# Reading a predicted antibody interface on the toxin HigB-2

W95 is the residue to notice first: a broad tryptophan on a helix of the bacterial toxin HigB-2, the target here. Around it lie greasy neighbors (P10, P11, L91, P92), acids (E13, D17, E18, D22) and bases (R16, R88, R98). The binder is an antibody Fv with a heavy chain (HC) and a light chain (LC), each numbered sequentially. Structures and outcomes alike are computed; nothing here has been measured in a lab.

Target, HigB-2: MALYTFIELPPFESLRDELFDDQGYSELQYHLLEHPESGVVIPGTGGCRKLRWSVNGKGKRGGARVIYFLRLAQGHIVMIAAYGKGERDDLPRSWLKRIKEAYEHEQNQKSR

Starting binder: VH: QVQLQQSDAELVKPGASVKISCKASGYTFTNAKIHWVKQKPEQGLEWIGYISLEKGETKYNEKFKGKATLTADKSSSTAYMQLNSLTSEDSAVYFCKMFKGNYWGQGTTLTVSS VL: DIVMTQSQKFMSTSLGNRVSVTCKASQNIMNVLAWFQQKPGQSPKTLIYSASNRHSGVPDRFTGSGSGTDFTLTINNVQSEDLAEYFCQQSMSYPYTFGGGTKLEIK

The two are predicted to dock like this:
């Protein structure tokens, strides 16, 4: 198992606490450590993934969508957003692409 | 119930440094992040950055890099913000907060007076 | 940086009335917006998160609406304790930014 670091982007930080308690979030992280590619690639985003996830503590309606991407060479799992099933339409693909590109640009500048 | 207790008001001279504390208690989650916010009446609210109490990871508003340094003591669940090279522009009320829930510290008034 | 604009700096109303505080983002922030209430001499208090969800303990006369760039906090049946300044904040991207605030006065 590769060691990964979770990087939480601002929308994820703001939305995570609405969906997950600490144990629920830890379970999501553990799953992604073991199965980082389990989310379905969202076309047109340059590699963002959407993972469907069960949310403990919310129970019966307990589906969540988690949006993330991978930087496998750097060992990063980058968390973009989370929202409840049926809470909203899919996030705009062009926005997801821009977020990923902006993060990668910033990281390339740091490594230089 | 989560509580954020900040250190007392400070009166300091220009050029000095100050270290403001924010002690968190009553929370049950890991990776708690303490955010810092500056408030001046005529300039409104400004986000300074955050620090993770567990990991010590930081993020800064570029405007405050070099001015503010965020640290944490995991064993006491306390976050610190050091402000350097103080000027009158640093006079403000500084708040710590957690995003989870409605948890703001009571504020620490910093007055920089020559 | 995302600029958050509250065009109404001051508002005055009477008890029982309905008021709306507006907030505009300089770019699309989806629903990643919060509203805060700050009474004189106090710390801010979260009223609304994710544009429309009331925080625990907030009276249902406070409602939030909007998405994208245009957001509204509506206060129905204004009470004397609603005398405060109201701020919006985006947390879509760093740095997090706040609106300039709207001070509500009760006649």
């Amino acid at each position: 198992m590769a060691l990964y670091t979770f990087i939480e982007l601002p929308p994820f930080e703001s939305l995570r606490d609405e969906l997950f308690d600490d144990q629920g979030y830890s379970e999501l992280q553990y799953h992604l450590l073991e199965h980082p590619e389990s989310g379905v690639v969202i076309p047109g985003t340059g590699g963002c993934r959407k993972l469907r996830w069960s949310v403990n503590g919310k129970g019966k309606r307990g589906g969540a969508r988690v949006i993330y991407f991978l930087r496998l060479a750097q060992g990063h799992i980058v968390m973009i957003a989370a929202y409840g099933k049926g809470e909203r339409d899919d996030l705009p693909r062009s926005w997801l692409k821009r977020i990923k590109e902006a993060y990668e640009h910033e990281q390339n500048q740091k490594s230089r | 119930q989560v509580q954020l207790q900040q250190s007392d008001a400070e009166l300091v001279k220009p050029g000095a440094s100050v270290k403001i504390s924010c002690k968190a208690s009553g929370y049950t989650f890991t990776n708690a992040k303490i955010h810092w916010v500056k408030q001046k009446p005529e300039q409104g609210l400004e986000w300074i950055g955050y620090i993770s109490l567990e990991k010590g990871e930081t993020k800064y508003n570029e405007k405050f890099k070099g001015k503010a340094t965020l640290t944490a003591d995991k064993s006491s669940s306390t976050a610190y913000m050091q402000l350097n090279s103080l000027t009158s522009e640093d006079s403000a009320v500084y708040f710590c907060k957690m995003f989870k829930g409605n948890y703001w510290g009571q504020g620490t008034t910093l007055t920089v007076s020559s | 940086d995302i600029v958050m604009t509250q065009s109404q700096k001051f508002m005055s109303t009477s008890l029982g009335n309905r008021v709306s505080v507006t907030c505009k983002a300089s770019q699309n922030i989806m629903n990643v917006l919060a509203w805060f209430q700050q009474k004189p001499g106090q710390s801010p208090k979260t009223l609304i998160y994710s544009a429309s969800n009331r925080h625990s303990g907030v009276p249902d006369r406070f409602t939030g609406s909007g998405s994208g760039t245009d957001f509204t906090l509506t206060i129905n049946n204004v009470q004397s304790e609603d005398l405060a300044e109201y701020f919006c904040q985006q947390s879509m991207s760093y740095p997090y930014t706040f609106g300039g605030g709207t001070k509500l006065e009760i006649k």

In the starting model, HC K100 forms a salt bridge with target D22, LC M30 sits against L91 and W95, and LC S91 hydrogen-bonds to S14. Each candidate below changes the parent sequence, meaning the best design so far.

1. The first candidate is LC M30→W, in CDR-L1. With the parent sequence as the baseline, this change is predicted to raise affinity for the target. M30 touches target L91 and W95; W30 keeps both and adds Y83 and R88. The larger aromatic surface probably helps, even though the pose shifts and the backbone hydrogen bond from LC S91 to S14 disappears. W30 joins the parent sequence.

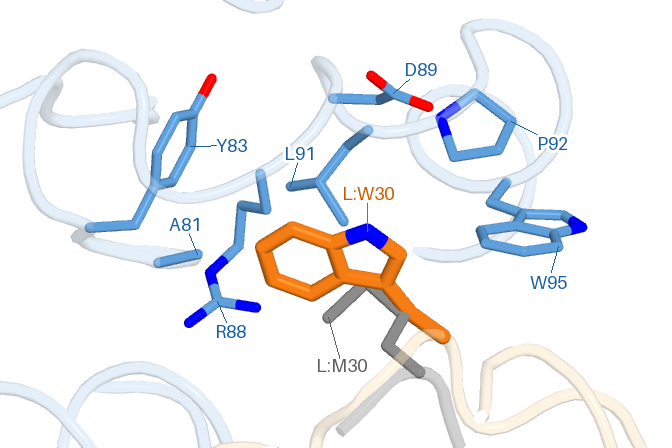
LC M30→W, with the old side chain in gray, the new one in orange and target residues including R88, L91 and W95 in blue. These views use one predicted model apiece and draw its polar contacts as dashes; some don't hold up in repeat predictions, and the text doesn't count them.

2. Next comes LC Y94→T, in CDR-L3. Per the model, this change probably impairs recognition of the target, and by a large margin. Y94 rests on target P10. The model finds no reliable placement for T94, so its contacts can't be read, but a small threonine likely offers P10 much less surface than a tyrosine ring. Y94 stays.

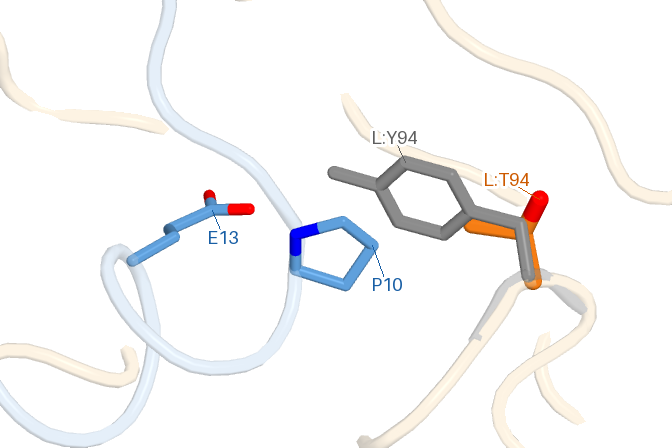
LC Y94→T laid onto the earlier design's pose, near target P10 and E13.

3. This candidate pairs HC K100→Y, in CDR-H3, with LC N53→W, in CDR-L2. It should bind the target far less tightly than the parent sequence, according to the prediction. K100 forms salt bridges with target D17 and D22, and its side chain hydrogen-bonds to the backbone of F20; N53 only grazes E87. Tyrosine lacks the positive charge for those salt bridges, a likely part of the loss, though the two changes aren't separated. The parent sequence stands.

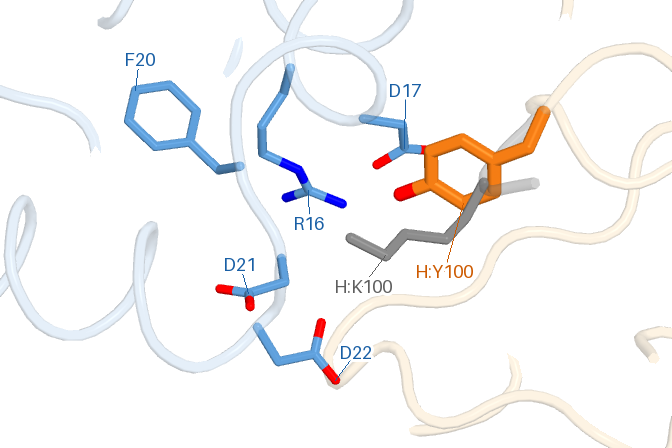
HC K100→Y laid onto the earlier design's pose, near target D17, F20 and D22.

4. Two CDR-L1 changes come together here: LC W30→E + V32→A. Think of the pair as a large predicted downgrade to binding. W30 covers target Y83, R88, L91 and W95, while V32 touches P11. Both replacements give up greasy surface, which may explain the drop, but the new pose is too uncertain to show which matters more. Neither is kept.

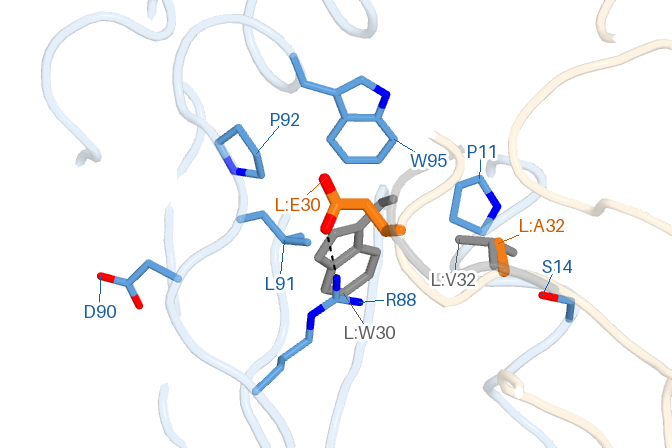
LC W30→E and V32→A, near target P11, R88, L91 and W95.

5. Three tryptophans arrive at once: LC S50→W in CDR-L2, with M92→W and Y96→W in CDR-L3. Against the parent sequence, the trio is predicted to lower affinity for the target sharply. S50 and M92 make only slight contact, with target L15 and with P10 and P11, whereas Y96 packs against P10 and hydrogen-bonds to E13. So much added bulk may simply not fit, though without a dependable pose that stays a guess. All three are dropped.

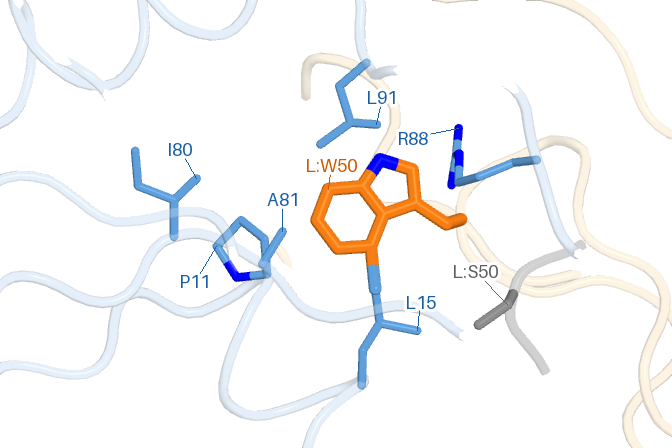
LC S50→W, near target L15, R88 and L91.

6. This candidate combines LC Y49→Q, a framework position, with S52→E, in CDR-L2. Per the model, the pair probably leaves recognition of the target intact. Y49 packs on target E18 and hydrogen-bonds to it; Q49 hardly reaches it. E52, where serine had no steady contact, forms a salt bridge with R88. New hydrogen bonds also appear, from LC S50 and N53 to E18 and from the W30 side chain to the backbone of D89. Gains and losses plausibly cancel, and the parent sequence stays as it was.

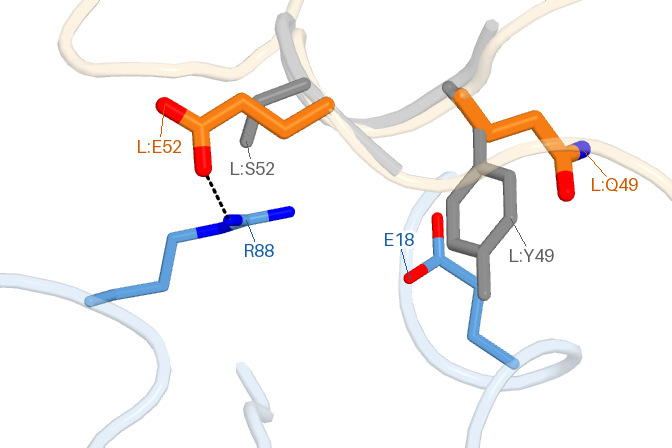
LC Y49→Q and S52→E, near target E18 and R88.

7. LC S50→W now appears alone. It should bind the target less tightly than the parent sequence, the model predicts. The serine merely brushes target L15; the tryptophan packs on L15, R88 and L91, and the pose shifts. More contact doesn't mean a better prediction here, perhaps because the bulky ring disturbs an arrangement that already works. S50 remains.

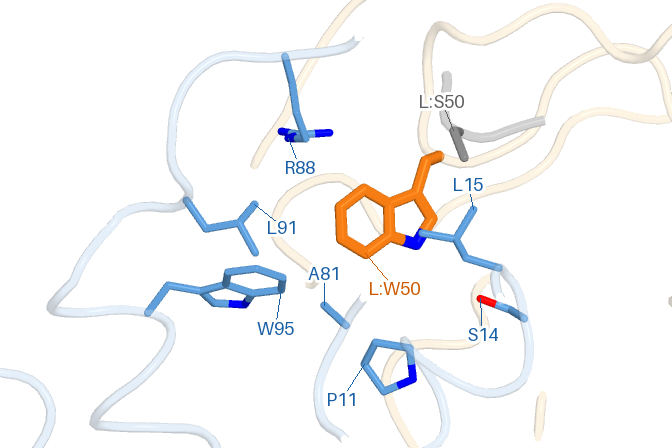
LC S50→W, near target L15, R88 and L91.

8. HC K33→S, in CDR-H1, is joined by LC S50→N. Think of this pair as a predicted downgrade to binding, and a large one. K33 forms a salt bridge with target E13, which an uncharged serine cannot do; that is a reasonable suspect. S50 has little contact to lose. Still, the changes come together and the new pose is unclear. The parent sequence is unchanged.

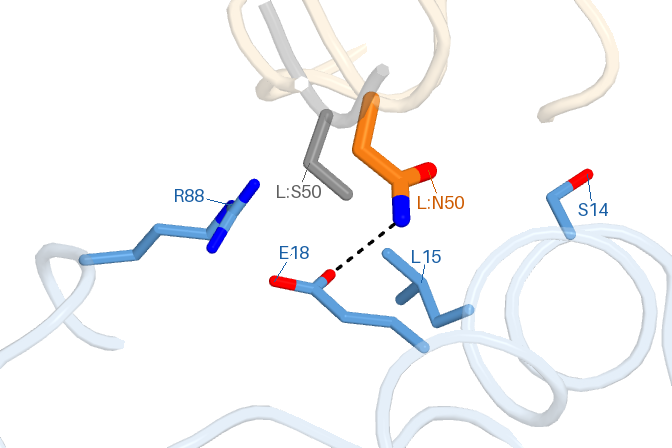
LC S50→N, near target S14, L15, E18 and R88.

9. Here LC N28→W, in CDR-L1, meets M92→Y, in CDR-L3. With the parent sequence as the baseline, the pair is predicted to lower affinity for the target. Yet the contacts look richer: W28 packs on target P92 and W95, Y92 packs on P11 and W95 and hydrogen-bonds to W95, and LC W30 gains A81. The contacts don't explain the loss. Neither change is carried forward.

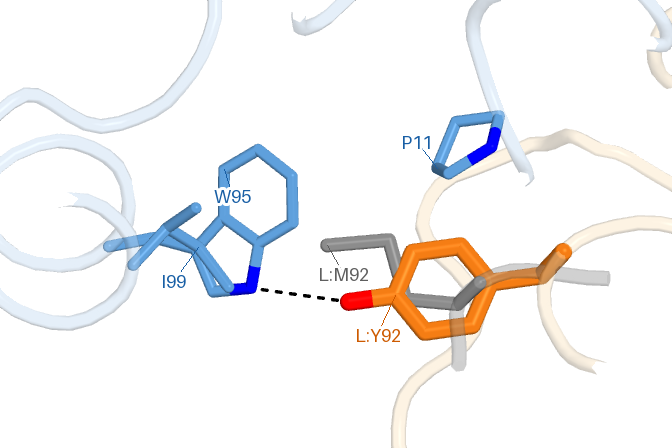
LC M92→Y, near target P11, W95 and I99.

10. A single change follows, LC W30→I. Per the model, it probably impairs recognition of the target. W30 spreads over target Y83, R88, L91 and W95. Isoleucine is greasy too, but smaller and not aromatic, so it likely covers less of that patch; its placement is uncertain. W30 holds its place.

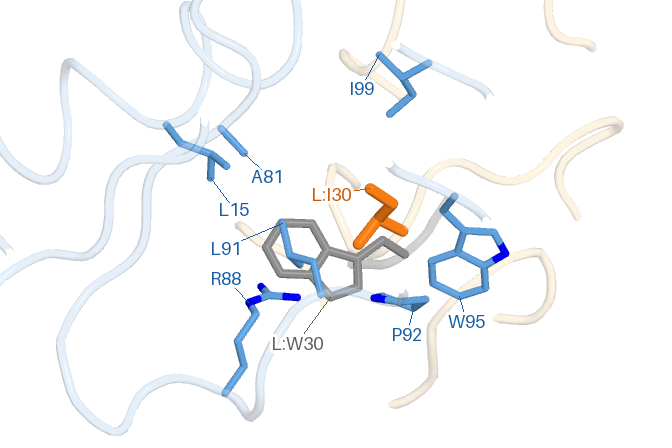
LC W30→I, near target R88, L91, P92 and W95.

11. This candidate joins HC F99→W, in CDR-H3, to LC S93→R, in CDR-L3. It should bind the target far less tightly than the parent sequence, by prediction. F99 packs on target S14, and S93 lightly touches P10. With no trustworthy pose for either new residue, the contacts can't say why, or which change is responsible. Both are set aside.

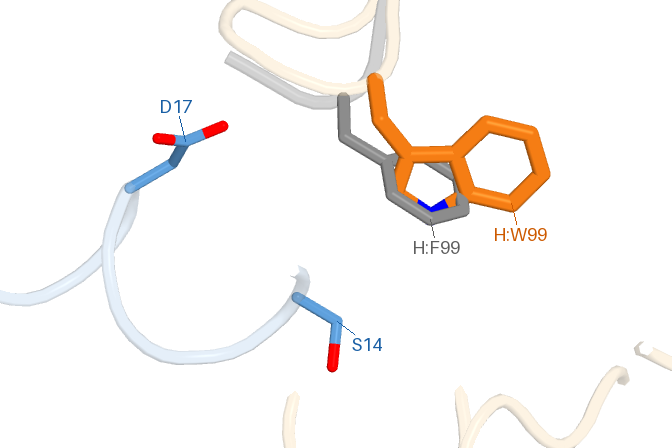
HC F99→W, near target S14 and D17.

12. LC V32→S and S50→Y are tried together. Think of the pair as a severe predicted downgrade to binding. V32 packs on target P11, and a polar serine is probably a poorer partner for that proline. S50 only grazes L15, and the effect of tyrosine there isn't isolated. The parent sequence, still the start plus LC W30, continues.

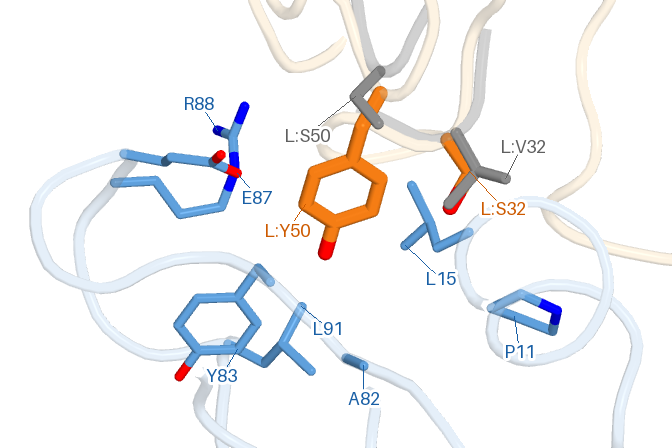
LC S50→Y and V32→S, near target P11, L15, R88 and L91.

13. Two CDR-L3 changes come next, LC S93→W + Y96→F. Against the parent sequence, they are predicted to raise affinity for the target. S93 barely meets target P10, whereas W93 packs on L9, P10 and I99. F96 still packs on P10 but loses the hydrogen bond to E13, as does HC H35. LC N53 gains one to E18. The added greasy contact likely outweighs the lost polar ones. Both changes are kept.

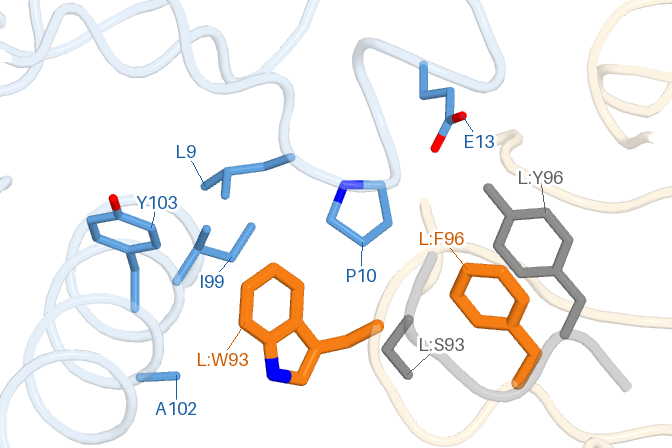
LC S93→W and Y96→F, near target L9, P10, E13 and I99.

14. The next change is LC N31→V, in CDR-L1. Per the model, it probably enhances recognition of the target. N31 skims target L15, E18 and R88; V31 packs properly on L15 and R88. A greasy side chain plausibly suits L15 better than a polar one. Backbone hydrogen bonds from LC N28 to W95 and from S50 to R88 also appear, and W30 reaches A81. V31 is carried forward.

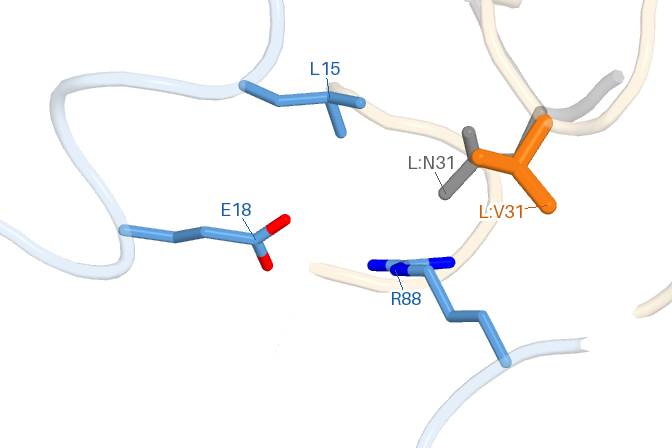
LC N31→V, near target L15, E18 and R88.

15. Three light-chain changes arrive together: W30→E, Y49→T and N53→K. The trio should bind the target more tightly than the parent sequence, in the model's estimate. W30 gives up its broad packing, but E30 forms a salt bridge with target R88 and still touches L91, P92 and W95. T49 hydrogen-bonds to E18, while K53 packs on E18 and forms a salt bridge with E87. Opposite charges now face each other, a likely benefit, though no single change can claim it. All three are kept.

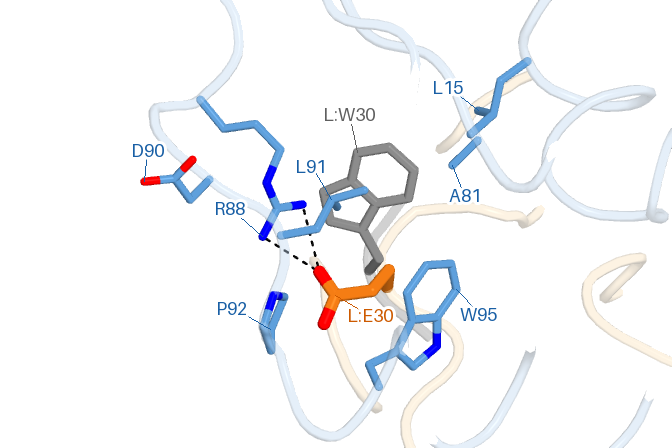
LC W30→E, near target R88, L91, P92 and W95.

16. LC W93→I is tested alone. Think of it as a predicted downgrade to binding. In the current parent sequence, W93 packs on target L9, P10, I99, A102 and Y103; I93 keeps only I99. The smaller side chain probably leaves much of this greasy patch uncovered. W93 stays.

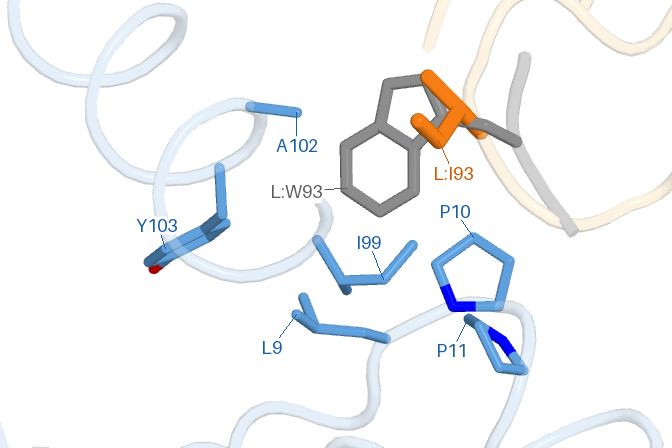
LC W93→I, near target L9, P10, I99, A102 and Y103.

17. This candidate combines LC N28→E, T49→N and K53→F. With the parent sequence as the baseline, it is predicted to lower affinity for the target greatly. E28 loses the backbone hydrogen bonds to target W95 and R98. N49 keeps its hydrogen bond to E18. F53 packs on E18 and E87 but, being uncharged, cannot keep the salt bridge to E87, which may contribute. The shares remain unknown, and none is kept.

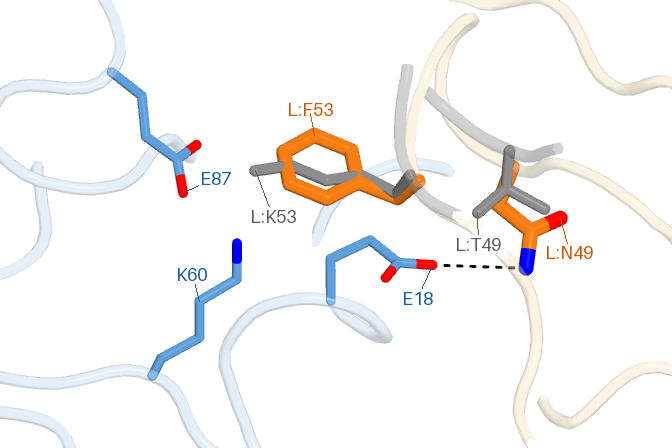
LC K53→F and T49→N, near target E18 and E87.

18. HC K33→L is combined with LC V32→T and W93→S. Per the model, the trio probably impairs recognition of the target severely. K33 holds target E13 by a salt bridge, V32 packs on P11, and W93 covers the patch from L9 to Y103. Lost charge and lost greasy surface are both plausible causes, but the pose is unreliable and the changes are not separated. The parent sequence stands.

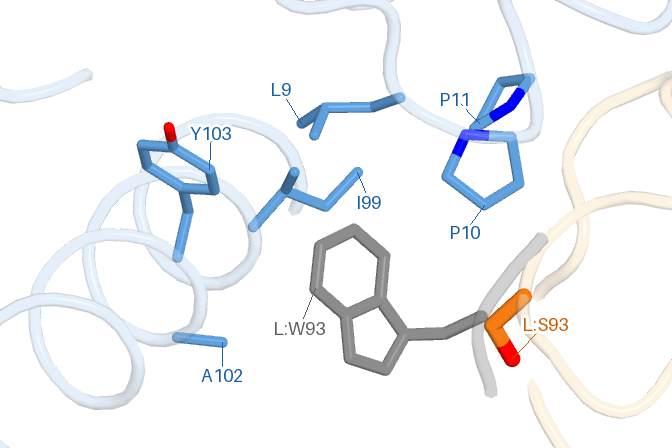
LC W93→S, near target L9, P10, I99, A102 and Y103.

The overall best is therefore the candidate 15 sequence, predicted to be far better than the start. It carries LC E30, V31, T49, K53, W93 and F96.

Final binder: VH: QVQLQQSDAELVKPGASVKISCKASGYTFTNAKIHWVKQKPEQGLEWIGYISLEKGETKYNEKFKGKATLTADKSSSTAYMQLNSLTSEDSAVYFCKMFKGNYWGQGTTLTVSS VL: DIVMTQSQKFMSTSLGNRVSVTCKASQNIEVVLAWFQQKPGQSPKTLITSASKRHSGVPDRFTGSGSGTDFTLTINNVQSEDLAEYFCQQSMWYPFTFGGGTKLEIK

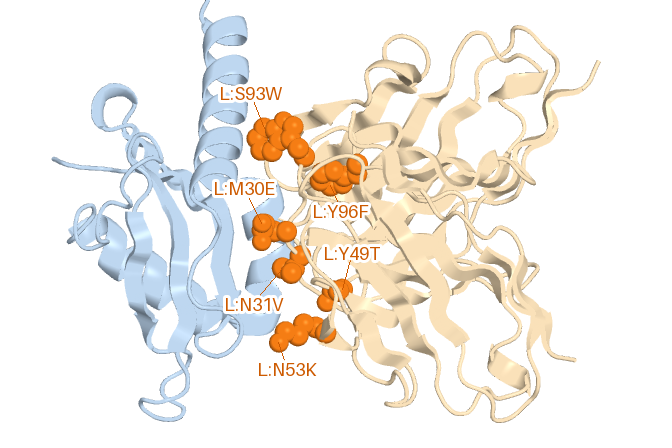
The whole final complex, target in pale blue and binder in pale orange, with the side chains that differ from the start as orange spheres.

What does this target want from a binder? The predictions favor a broad aromatic at LC 93, over target L9, P10, I99, A102 and Y103: isoleucine alone there scores worse. They also favor tyrosine at LC 94, against P10, and a greasy valine at LC 31, against L15. Phenylalanine at LC 96 is compatible with the best design, though its own effect is untested.

Charge matters around the edges. Lysines at HC 33 and HC 100 face acids E13 and D22, and every candidate replacing either one fares far worse, always alongside other changes. Lysine at LC 53 and glutamate at LC 30 pair with E87 and R88 in the final model. LC 30 depends on its surroundings: tryptophan beats methionine and isoleucine early on, while glutamate appears in one poor combination and one good one.

The predictions advise against tryptophan at LC 50, where serine does better, and give reason for caution about replacing valine at LC 32, which packs on P11; its three replacements all sit in poor combinations. Above all, extra contacts alone are no guarantee of a better prediction.